# Designing a minibinder for a deoxynucleoside kinase

The target is a deoxynucleoside kinase from Obtectomera.

Target sequence: MSKAGNLTNAVRAANKRPFRVSIEGNIGSGKSTCIKYFDKYRNVEKHGEPIQEWRNVSGHNLLGLLYTDMNKWTFAFQHYVHLSRLQIQASQPSHPGITVKMFERSVQNSRHCFVENAKKQNFLQEPEYQVLLKWFDYTEKSLDISLDLIVNKTRNTYFQMPQID

Starting binder: MEAIELIFERLRPDEQGFLVAALIYYLAWSSEEAEEPLESIAEELRRRGLDEAARVVERILRRVRRRR

A model of the two together, with the target as the first chain:
Amino acid sequence: MSKAGNLTNAVRAANKRPFRVSIEGNIGSGKSTCIKYFDKYRNVEKHGEPIQEWRNVSGHNLLGLLYTDMNKWTFAFQHYVHLSRLQIQASQPSHPGITVKMFERSVQNSRHCFVENAKKQNFLQEPEYQVLLKWFDYTEKSLDISLDLIVNKTRNTYFQMPQID
Amino acid sequence: MEAIELIFERLRPDEQGFLVAALIYYLAWSSEEAEEPLESIAEELRRRGLDEAARVVERILRRVRRRR
Repeated sequence: MSKAGNLTNAVRAANKRPFRVSIEGNIGSGKSTCIKYFDKYRNVEKHGEPIQEWRNVSGHNLLGLLYTDMNKWTFAFQHYVHLSRLQIQASQPSHPGITVKMFERSVQNSRHCFVENAKKQNFLQEPEYQVLLKWFDYTEKSLDISLDLIVNKTRNTYFQMPQID
Repeated sequence: MEAIELIFERLRPDEQGFLVAALIYYLAWSSEEAEEPLESIAEELRRRGLDEAARVVERILRRVRRRR
């Protein structure tokens, strides 16, 4: 495993890269309450899903447009979701005491679940799908957005460590 | 989960991360759904030699089992 191929600026700058947990799957109305439970843990940084940003893209309700015509708007929507999740997952810790970051869904969730489902449902044409995949490949290479743990109802817990050092 | 709060900040970041995941399963999933993931987390912590964190997760698992 090449040291240069696995490093990002965030990883190089932080000897104490926060542990990253993504919450995926359907937990009904309880997901926001569960995230708020961790308010009492000062070294846990929480990131809810940025739904309000999807309703206001420079004044345009992209989520609303998606529901009016999925064939027309899915490509733009998936790109914006990708951008908004990248901004969250690549962000620096809010303070140096943060040891754990938790995310309500993830870039990985978009790539492997939502984009794949949209393709299966024919809301993405093949060229659109391939463009999305190229962006996912580029951003995973260019930014430190790896996850250490995925909390998920629909499969076993996923464990991933960046390196053994 | 008062005892967990008392020891949490003293644990290593990876131990804290696994405990966060275990607490999410305990809080947000039914006992039937949470049992296998919690067992998997405890087993992984033991495999990594993180026995103190594993014992905490095993306590959470016992509480999940008692809920039903």

Every structure and every change in binding here is a computer prediction, not a measurement.

## 1. Are Glu5→Asp, Trp29→Phe and Leu45→Ala worth making?

Not for binding, as no change is expected. In the binder's first helix, Asp5 keeps the salt bridge to the target's Lys40 and trades packing for a hydrogen bond to Tyr41. Loop residue Phe29 adds the target's Val151 and Asn152 to its neighbors, while position 45 stays off the interface. The starting design remains the incumbent, our best so far.

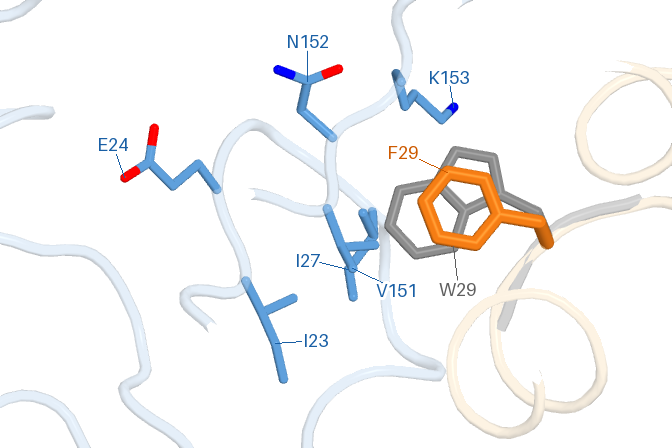
Trp29→Phe, old side chain in gray and new in orange, with target residues including Ile27, Val151 and Lys153 in blue. In every panel, a dashed line is a polar contact in that particular model; some don't hold up in repeat predictions, and the text doesn't count them.

## 2. Do Gly17→Trp, Trp29→Gln and Ser40→Leu weaken binding?

Yes, severely, in the prediction, and no reliable complex emerges. Gly17, in the binder's second helix, grazes the target's Phe19, Val21 and Val100, so tryptophan may have no room. Gln29 also removes a ring from beside the target's Ile27, and Leu40 adds bulk near its Phe159. Any of these could contribute.

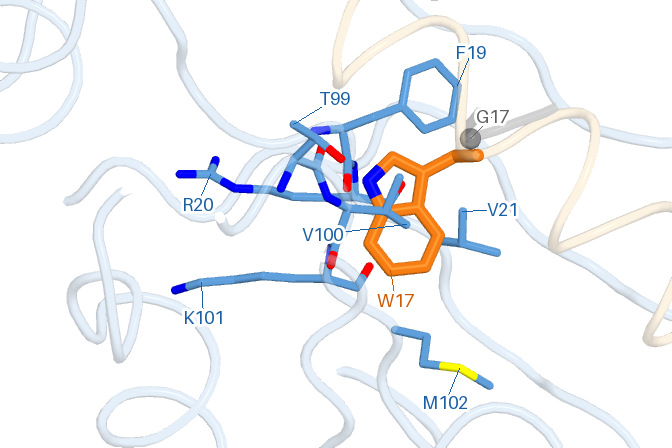
Gly17→Trp, laid onto the incumbent's pose, near the target's Phe19, Val21 and Val100.

## 3. Does the Phe8→Met, Ala21→Lys, Leu27→Phe mutant hold the target more tightly?

Seemingly not: its predicted grip loosens drastically, with no dependable placement. In the incumbent, Phe8 rests on the target's Tyr41 and Val44, Ala21 on Leu149, and Leu27 on Cys34 and Tyr37. A long, charged lysine against leucine is a plausible problem, though the other replacements also reshape nonpolar contacts.

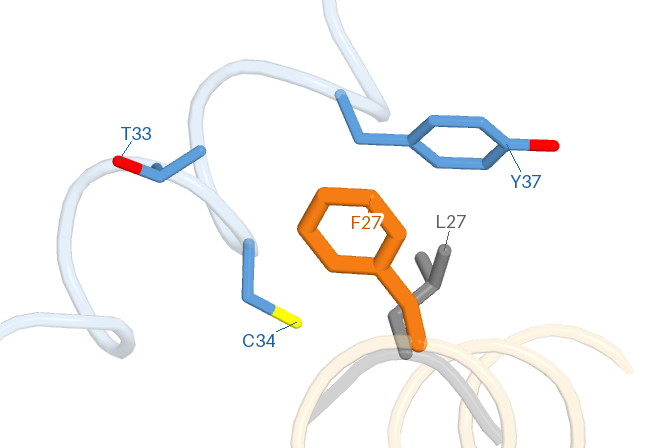
Leu27→Phe, laid onto the incumbent's pose, beside the target's Cys34 and Tyr37.

## 4. Is the Glu9→Tyr, Tyr25→Arg mutant a poorer binder than the incumbent?

Yes, it is predicted to be far poorer, and its position is uncertain. Tyr9 cannot make Glu9's salt bridge to the target's Arg42. Tyr25 lies against the target's Val151 and hydrogen-bonds to Thr157 and the Asn152 backbone, a combination that flexible, charged arginine may struggle to reproduce.

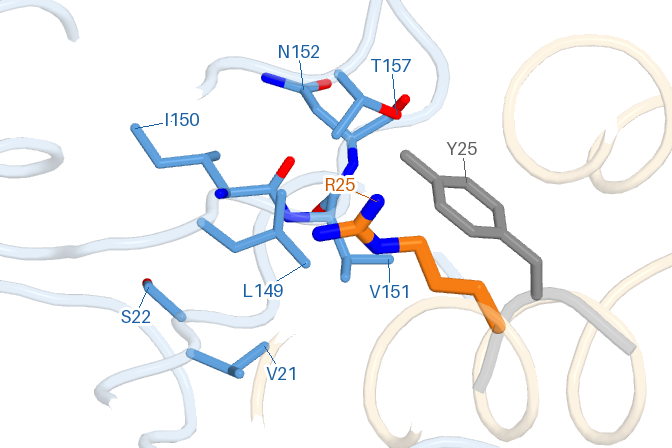
Tyr25→Arg, laid onto the incumbent's pose, near the target's Val151, Asn152 and Thr157.

## 5. What about Val20→Ala with Glu33→Asp: worth it?

Not for affinity, which is computed to stay about level. Ala20 still reaches the target's Phe38 but loses Val100. In the third helix, the shorter Asp33 gives up the salt bridge to the target's Lys153. Those contacts may be dispensable, or offset by new packing between binder Glu9 and target Tyr41. The incumbent stays.

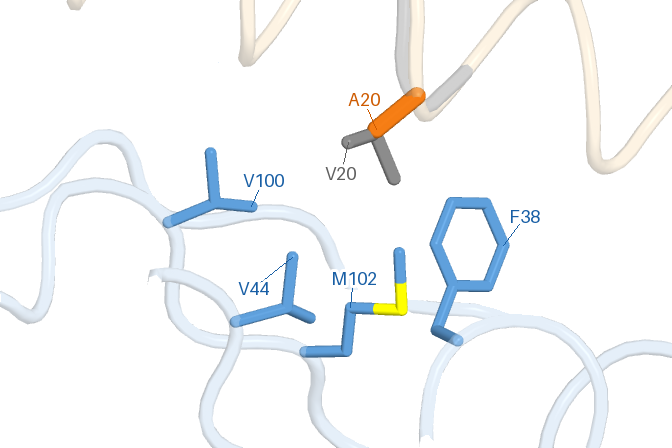
Val20→Ala near the target's Phe38, Val100 and Met102.

## 6. Do Phe8→Tyr and Gln16→Glu weaken binding?

Yes, a large loss is predicted, with no trustworthy binding arrangement. Gln16 hydrogen-bonds to the target's Asn43 and Thr99, and glutamate replaces its hydrogen-donating amide with a negative charge. Tyr8 brings a hydroxyl to the contact with the target's Tyr41 and Val44. Either small change could upset this patch.

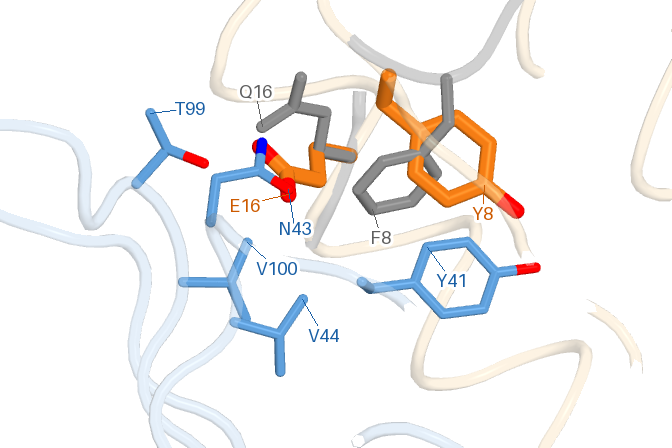
Gln16→Glu and Phe8→Tyr, laid onto the incumbent's pose, near the target's Tyr41, Asn43 and Thr99.

## 7. Do Ile24→Val, Trp29→Phe and Leu45→Ala tighten the binder's hold?

Apparently not: modelled binding drops sharply and no convincing complex forms. Ile24, in the second helix, nestles among the target's Ile23, Cys34, Phe38 and Met102, and valine is one carbon smaller. The other two replacements were tolerated in mutant 1, but without a structure the cause remains unclear.

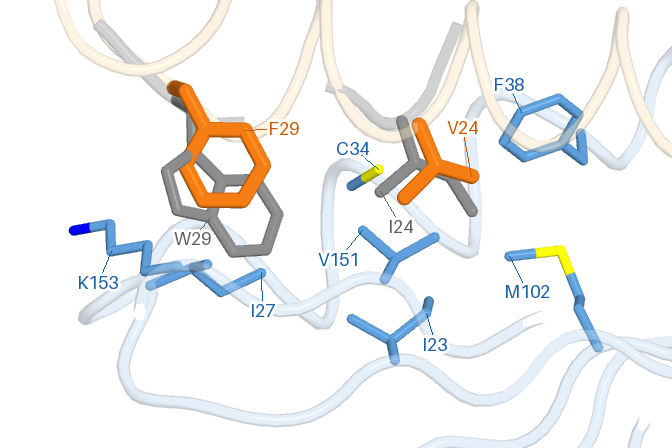
Ile24→Val and Trp29→Phe, laid onto the incumbent's pose, near the target's Ile23, Phe38 and Lys153.

## 8. Is the Glu5→Asp, Ile24→Val mutant a poorer binder than the incumbent?

No, it is predicted to be better, and it becomes the new incumbent. Asp5 keeps its packing and its salt bridge to the target's Lys40 while adding a hydrogen bond to Tyr41. Val24 stays in its hydrophobic pocket, exchanging the target's Met102 for Val151, and binder Val20 picks up Met102. Both replacements have appeared in mutants that brought no gain, so the combination seems to matter.

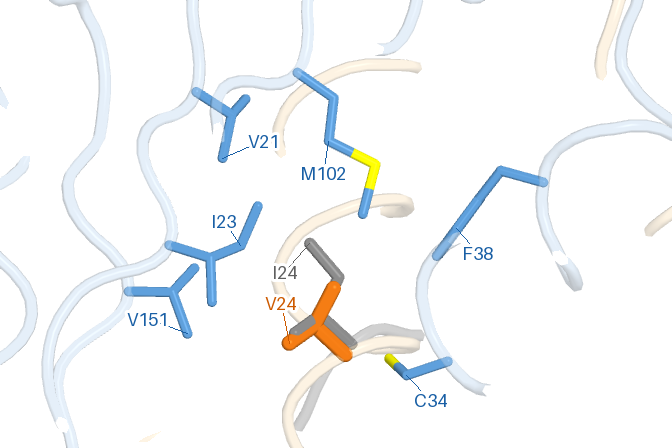
Ile24→Val among the target's Ile23, Cys34, Phe38 and Val151.

## 9. Would Asp14→Glu, Phe18→Ile and Trp29→Phe pay off?

Not in binding, where little change is expected. The longer Glu14 keeps the target's Phe19 and reaches Ile164. Ile18 abandons the target's Phe19, Leu149 and Phe159 for Met161, which binder Arg48 now meets too. Phe29 has the same partners as tryptophan. Gains and losses may cancel, and the incumbent stands.

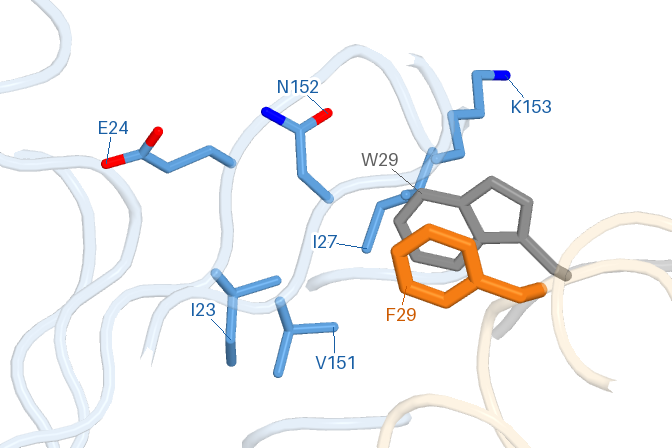
Trp29→Phe beside the target's Ile27, Val151, Asn152 and Lys153.

## 10. Do Phe8→Arg, Gln16→Trp and Glu36→Trp weaken binding?

Yes, according to the prediction. Arg8 only brushes the target's Tyr41, where phenylalanine sat firmly. Trp16 packs nearby but forfeits the hydrogen bonds to the target's Asn43 and Thr99. Trp36 finds the target's Arg155 and Phe159, yet the added aromatic surface apparently cannot repay the losses.

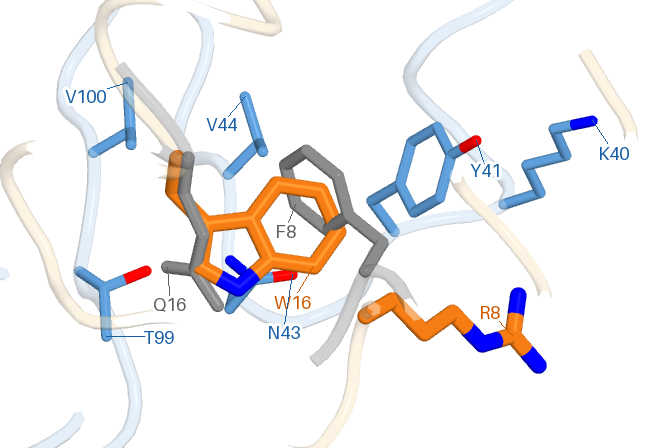
Gln16→Trp and Phe8→Arg near the target's Tyr41, Asn43, Val44 and Thr99.

## 11. Does the Val20→Ala, Glu44→Arg mutant hold on more tightly?

Seemingly not; its computed grip loosens. Ala20 loses the target's Met102, and Arg44, in the third helix, leaves Phe159 to hover by Asp148 and Leu149. Binder Asp5 also stops packing against target Tyr41. Alanine was tolerated in mutant 5, so either Arg44 is at fault or Val20 matters more beside the smaller Val24.

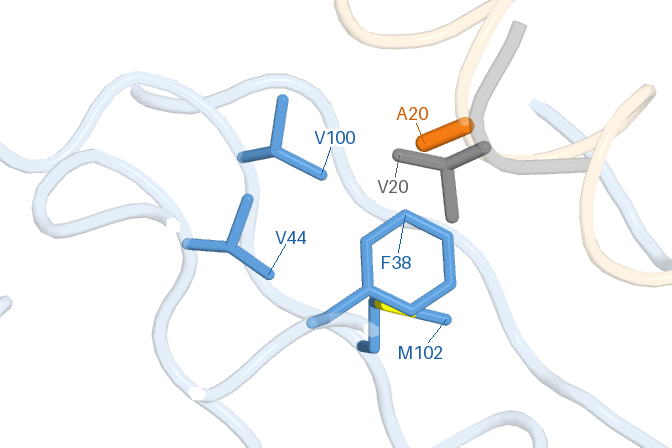
Val20→Ala by the target's Phe38 and Met102.

## 12. Do Ala21→Met, Leu27→Phe and Glu33→Ser make a poorer binder?

Yes, a much poorer one is predicted, with no credible docking position. Met21 adds bulk against the target's Leu149, Phe27 does so against Cys34 and Tyr37, and Ser33 cannot form a salt bridge with Lys153. As in mutant 3, crowding is plausible, but positions 21 and 27 again change together.

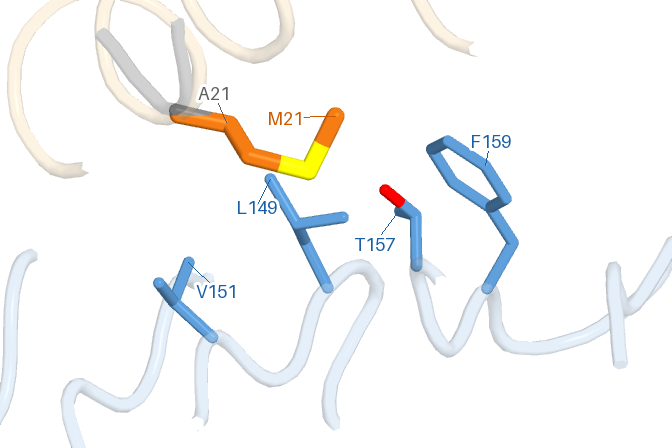
Ala21→Met, laid onto the incumbent's pose, near the target's Leu149, Val151 and Phe159.

## 13. Is it worth trying Asp14→Glu, Ala28→Gly and Ile41→Leu?

Probably, yes. A gain in binding is predicted, and this mutant takes over as incumbent. Leu41, in the third helix, settles against the target's Phe159, which isoleucine only skimmed. Glu14 keeps the target's Phe19, while Gly28 loses Cys34 and nearly loses Ile27. Leucine's different branching may suit the aromatic ring, though no replacement can claim the credit alone.

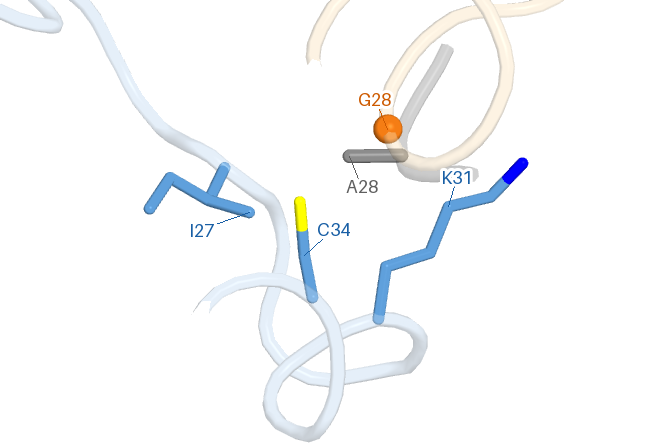
Ala28→Gly near the target's Ile27, Lys31 and Cys34.

## 14. Do Trp29→Phe and Ile60→Leu weaken binding?

No, modelled binding looks unaffected. Phe29 keeps the target's Val151 and Lys153 and adds Ile27 and Asn152, while position 60, in the fourth helix, remains clear of the target. A longer list of neighbors need not mean a better interface, and the incumbent is kept.

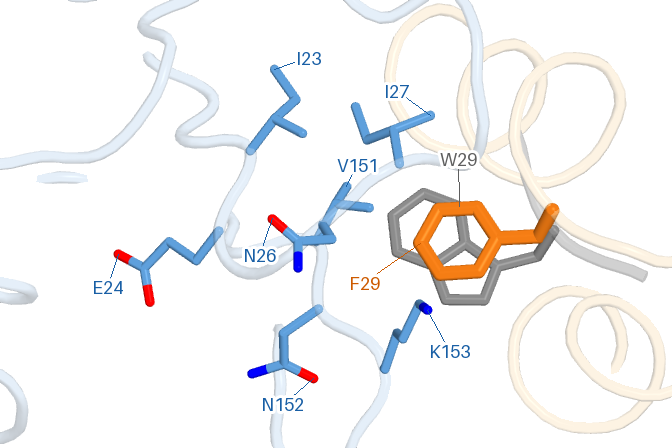
Trp29→Phe among the target's Ile27, Val151, Asn152 and Lys153.

## 15. Does the Trp29→Phe, Asp51→Glu, Arg63→Glu mutant grip more tightly?

Seemingly not; its predicted grip stays similar, so it is set aside. Phe29 again gains the target's Ile27 and Asn152, and binder Val24 picks up Val151. Positions 51 and 63, in the fourth helix, make no lasting target contact, which may explain why even a charge reversal is tolerated.

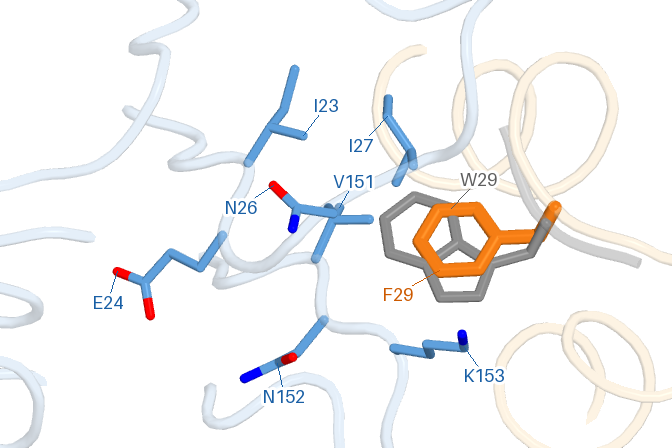
Trp29→Phe next to the target's Ile27, Val151 and Lys153.

## 16. Is the Leu23→Ile, Glu33→Tyr, Glu36→Leu mutant a poorer binder than the incumbent?

Yes, far poorer by prediction. Ile23 keeps the target's Phe38 and adds Tyr37, Tyr33 loses Lys153, and Leu36 makes no lasting contact. These modest shifts do not explain so large a drop. Isoleucine's weaker preference for helices, or two exposed hydrophobic residues replacing glutamates, might play a part.

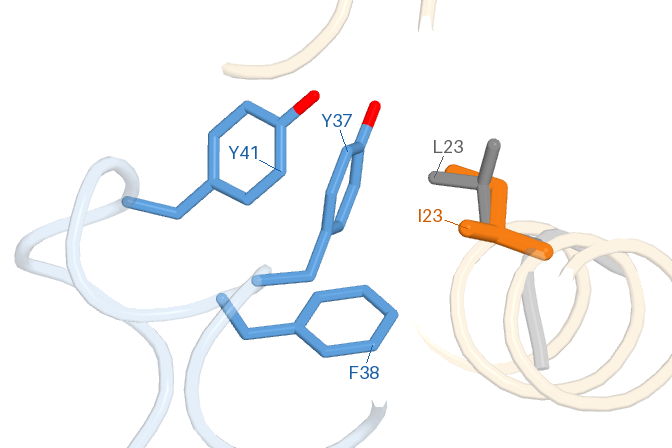
Leu23→Ile beside the target's Tyr37, Phe38 and Tyr41.

## 17. Are Trp29→Phe, Pro37→Gly and Asp51→Glu worthwhile?

Not for binding; no real change is expected. Phe29 adds the target's Asn152, Gly37 in the third helix merely grazes its Thr154, and Glu51 stays away. Exchanging rigid proline for flexible glycine seems to matter little at this edge, and the incumbent holds.

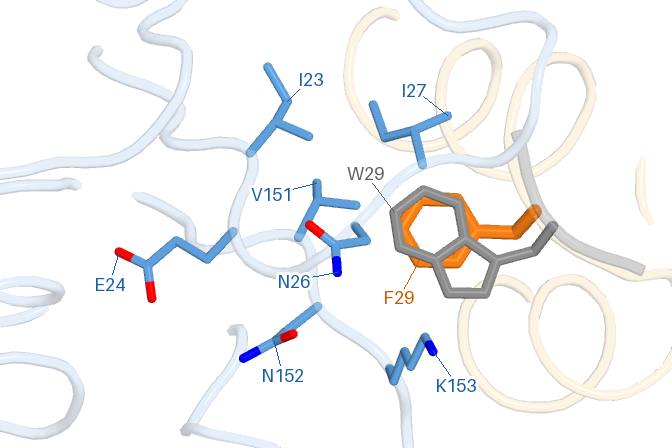
Trp29→Phe by the target's Val151, Asn152 and Lys153.

## 18. Do Arg10→Ser, Trp29→Phe and Pro37→Gly weaken binding?

No, computed binding is much the same, although the binder shifts on the target. Phe29 again adds the target's Asn152, and binder Val24 gains Val151. Positions 10 and 37 have no persistent target partners before or after, and the incumbent stays.

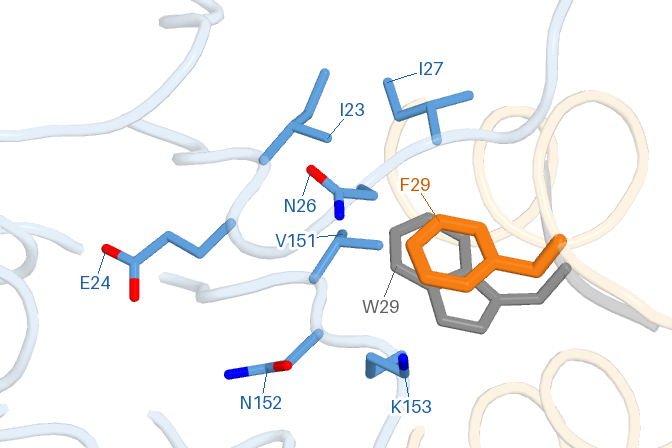
Trp29→Phe alongside the target's Val151, Asn152 and Lys153.

## What this target wants from a binder

The best design is mutant 13, carrying Glu5→Asp, Asp14→Glu, Ile24→Val, Ala28→Gly and Ile41→Leu. It is predicted to bind better than the start, with a confidently modelled interface.

Final binder: MEAIDLIFERLRPEEQGFLVAALVYYLGWSSEEAEEPLESLAEELRRRGLDEAARVVERILRRVRRRR

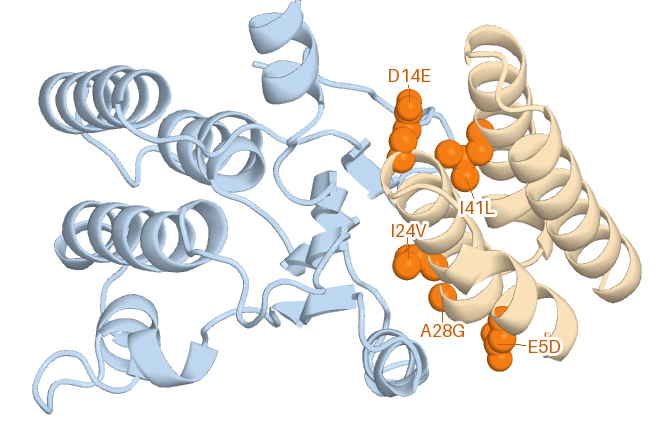
The final complex, target in pale blue and binder in pale orange, with side chains that differ from the start as orange spheres.

The predictions favor a second helix with compact hydrophobic side chains. Binder Val20, Leu23, Val24 and Leu27 cover the target surface formed by Ile23, Cys34, Tyr37, Phe38 and Met102, while Gly17 and Ala21 stay small. Leu41 supports this core from the third helix by meeting the target's Phe159.

Around it, they favor a short acid at position 5 for the target's Lys40 and Tyr41, phenylalanine at 8 for Tyr41 and Val44, and glutamine at 16 for hydrogen bonds to Asn43 and Thr99. Binder Tyr25 offers both a ring for the target's Val151 and a hydrogen bond to the Asn152 backbone. Position 29 accepts tryptophan or phenylalanine, and the binder's fourth helix tolerates the changes tried there.

The predictions argue against enlarging binder positions 17, 21 or 27, replacing Phe8, Gln16 or Tyr25, and trading the third helix's glutamates for bulky or positive residues. Each warning comes from mutants with several replacements, so it marks a risk without proving a single cause.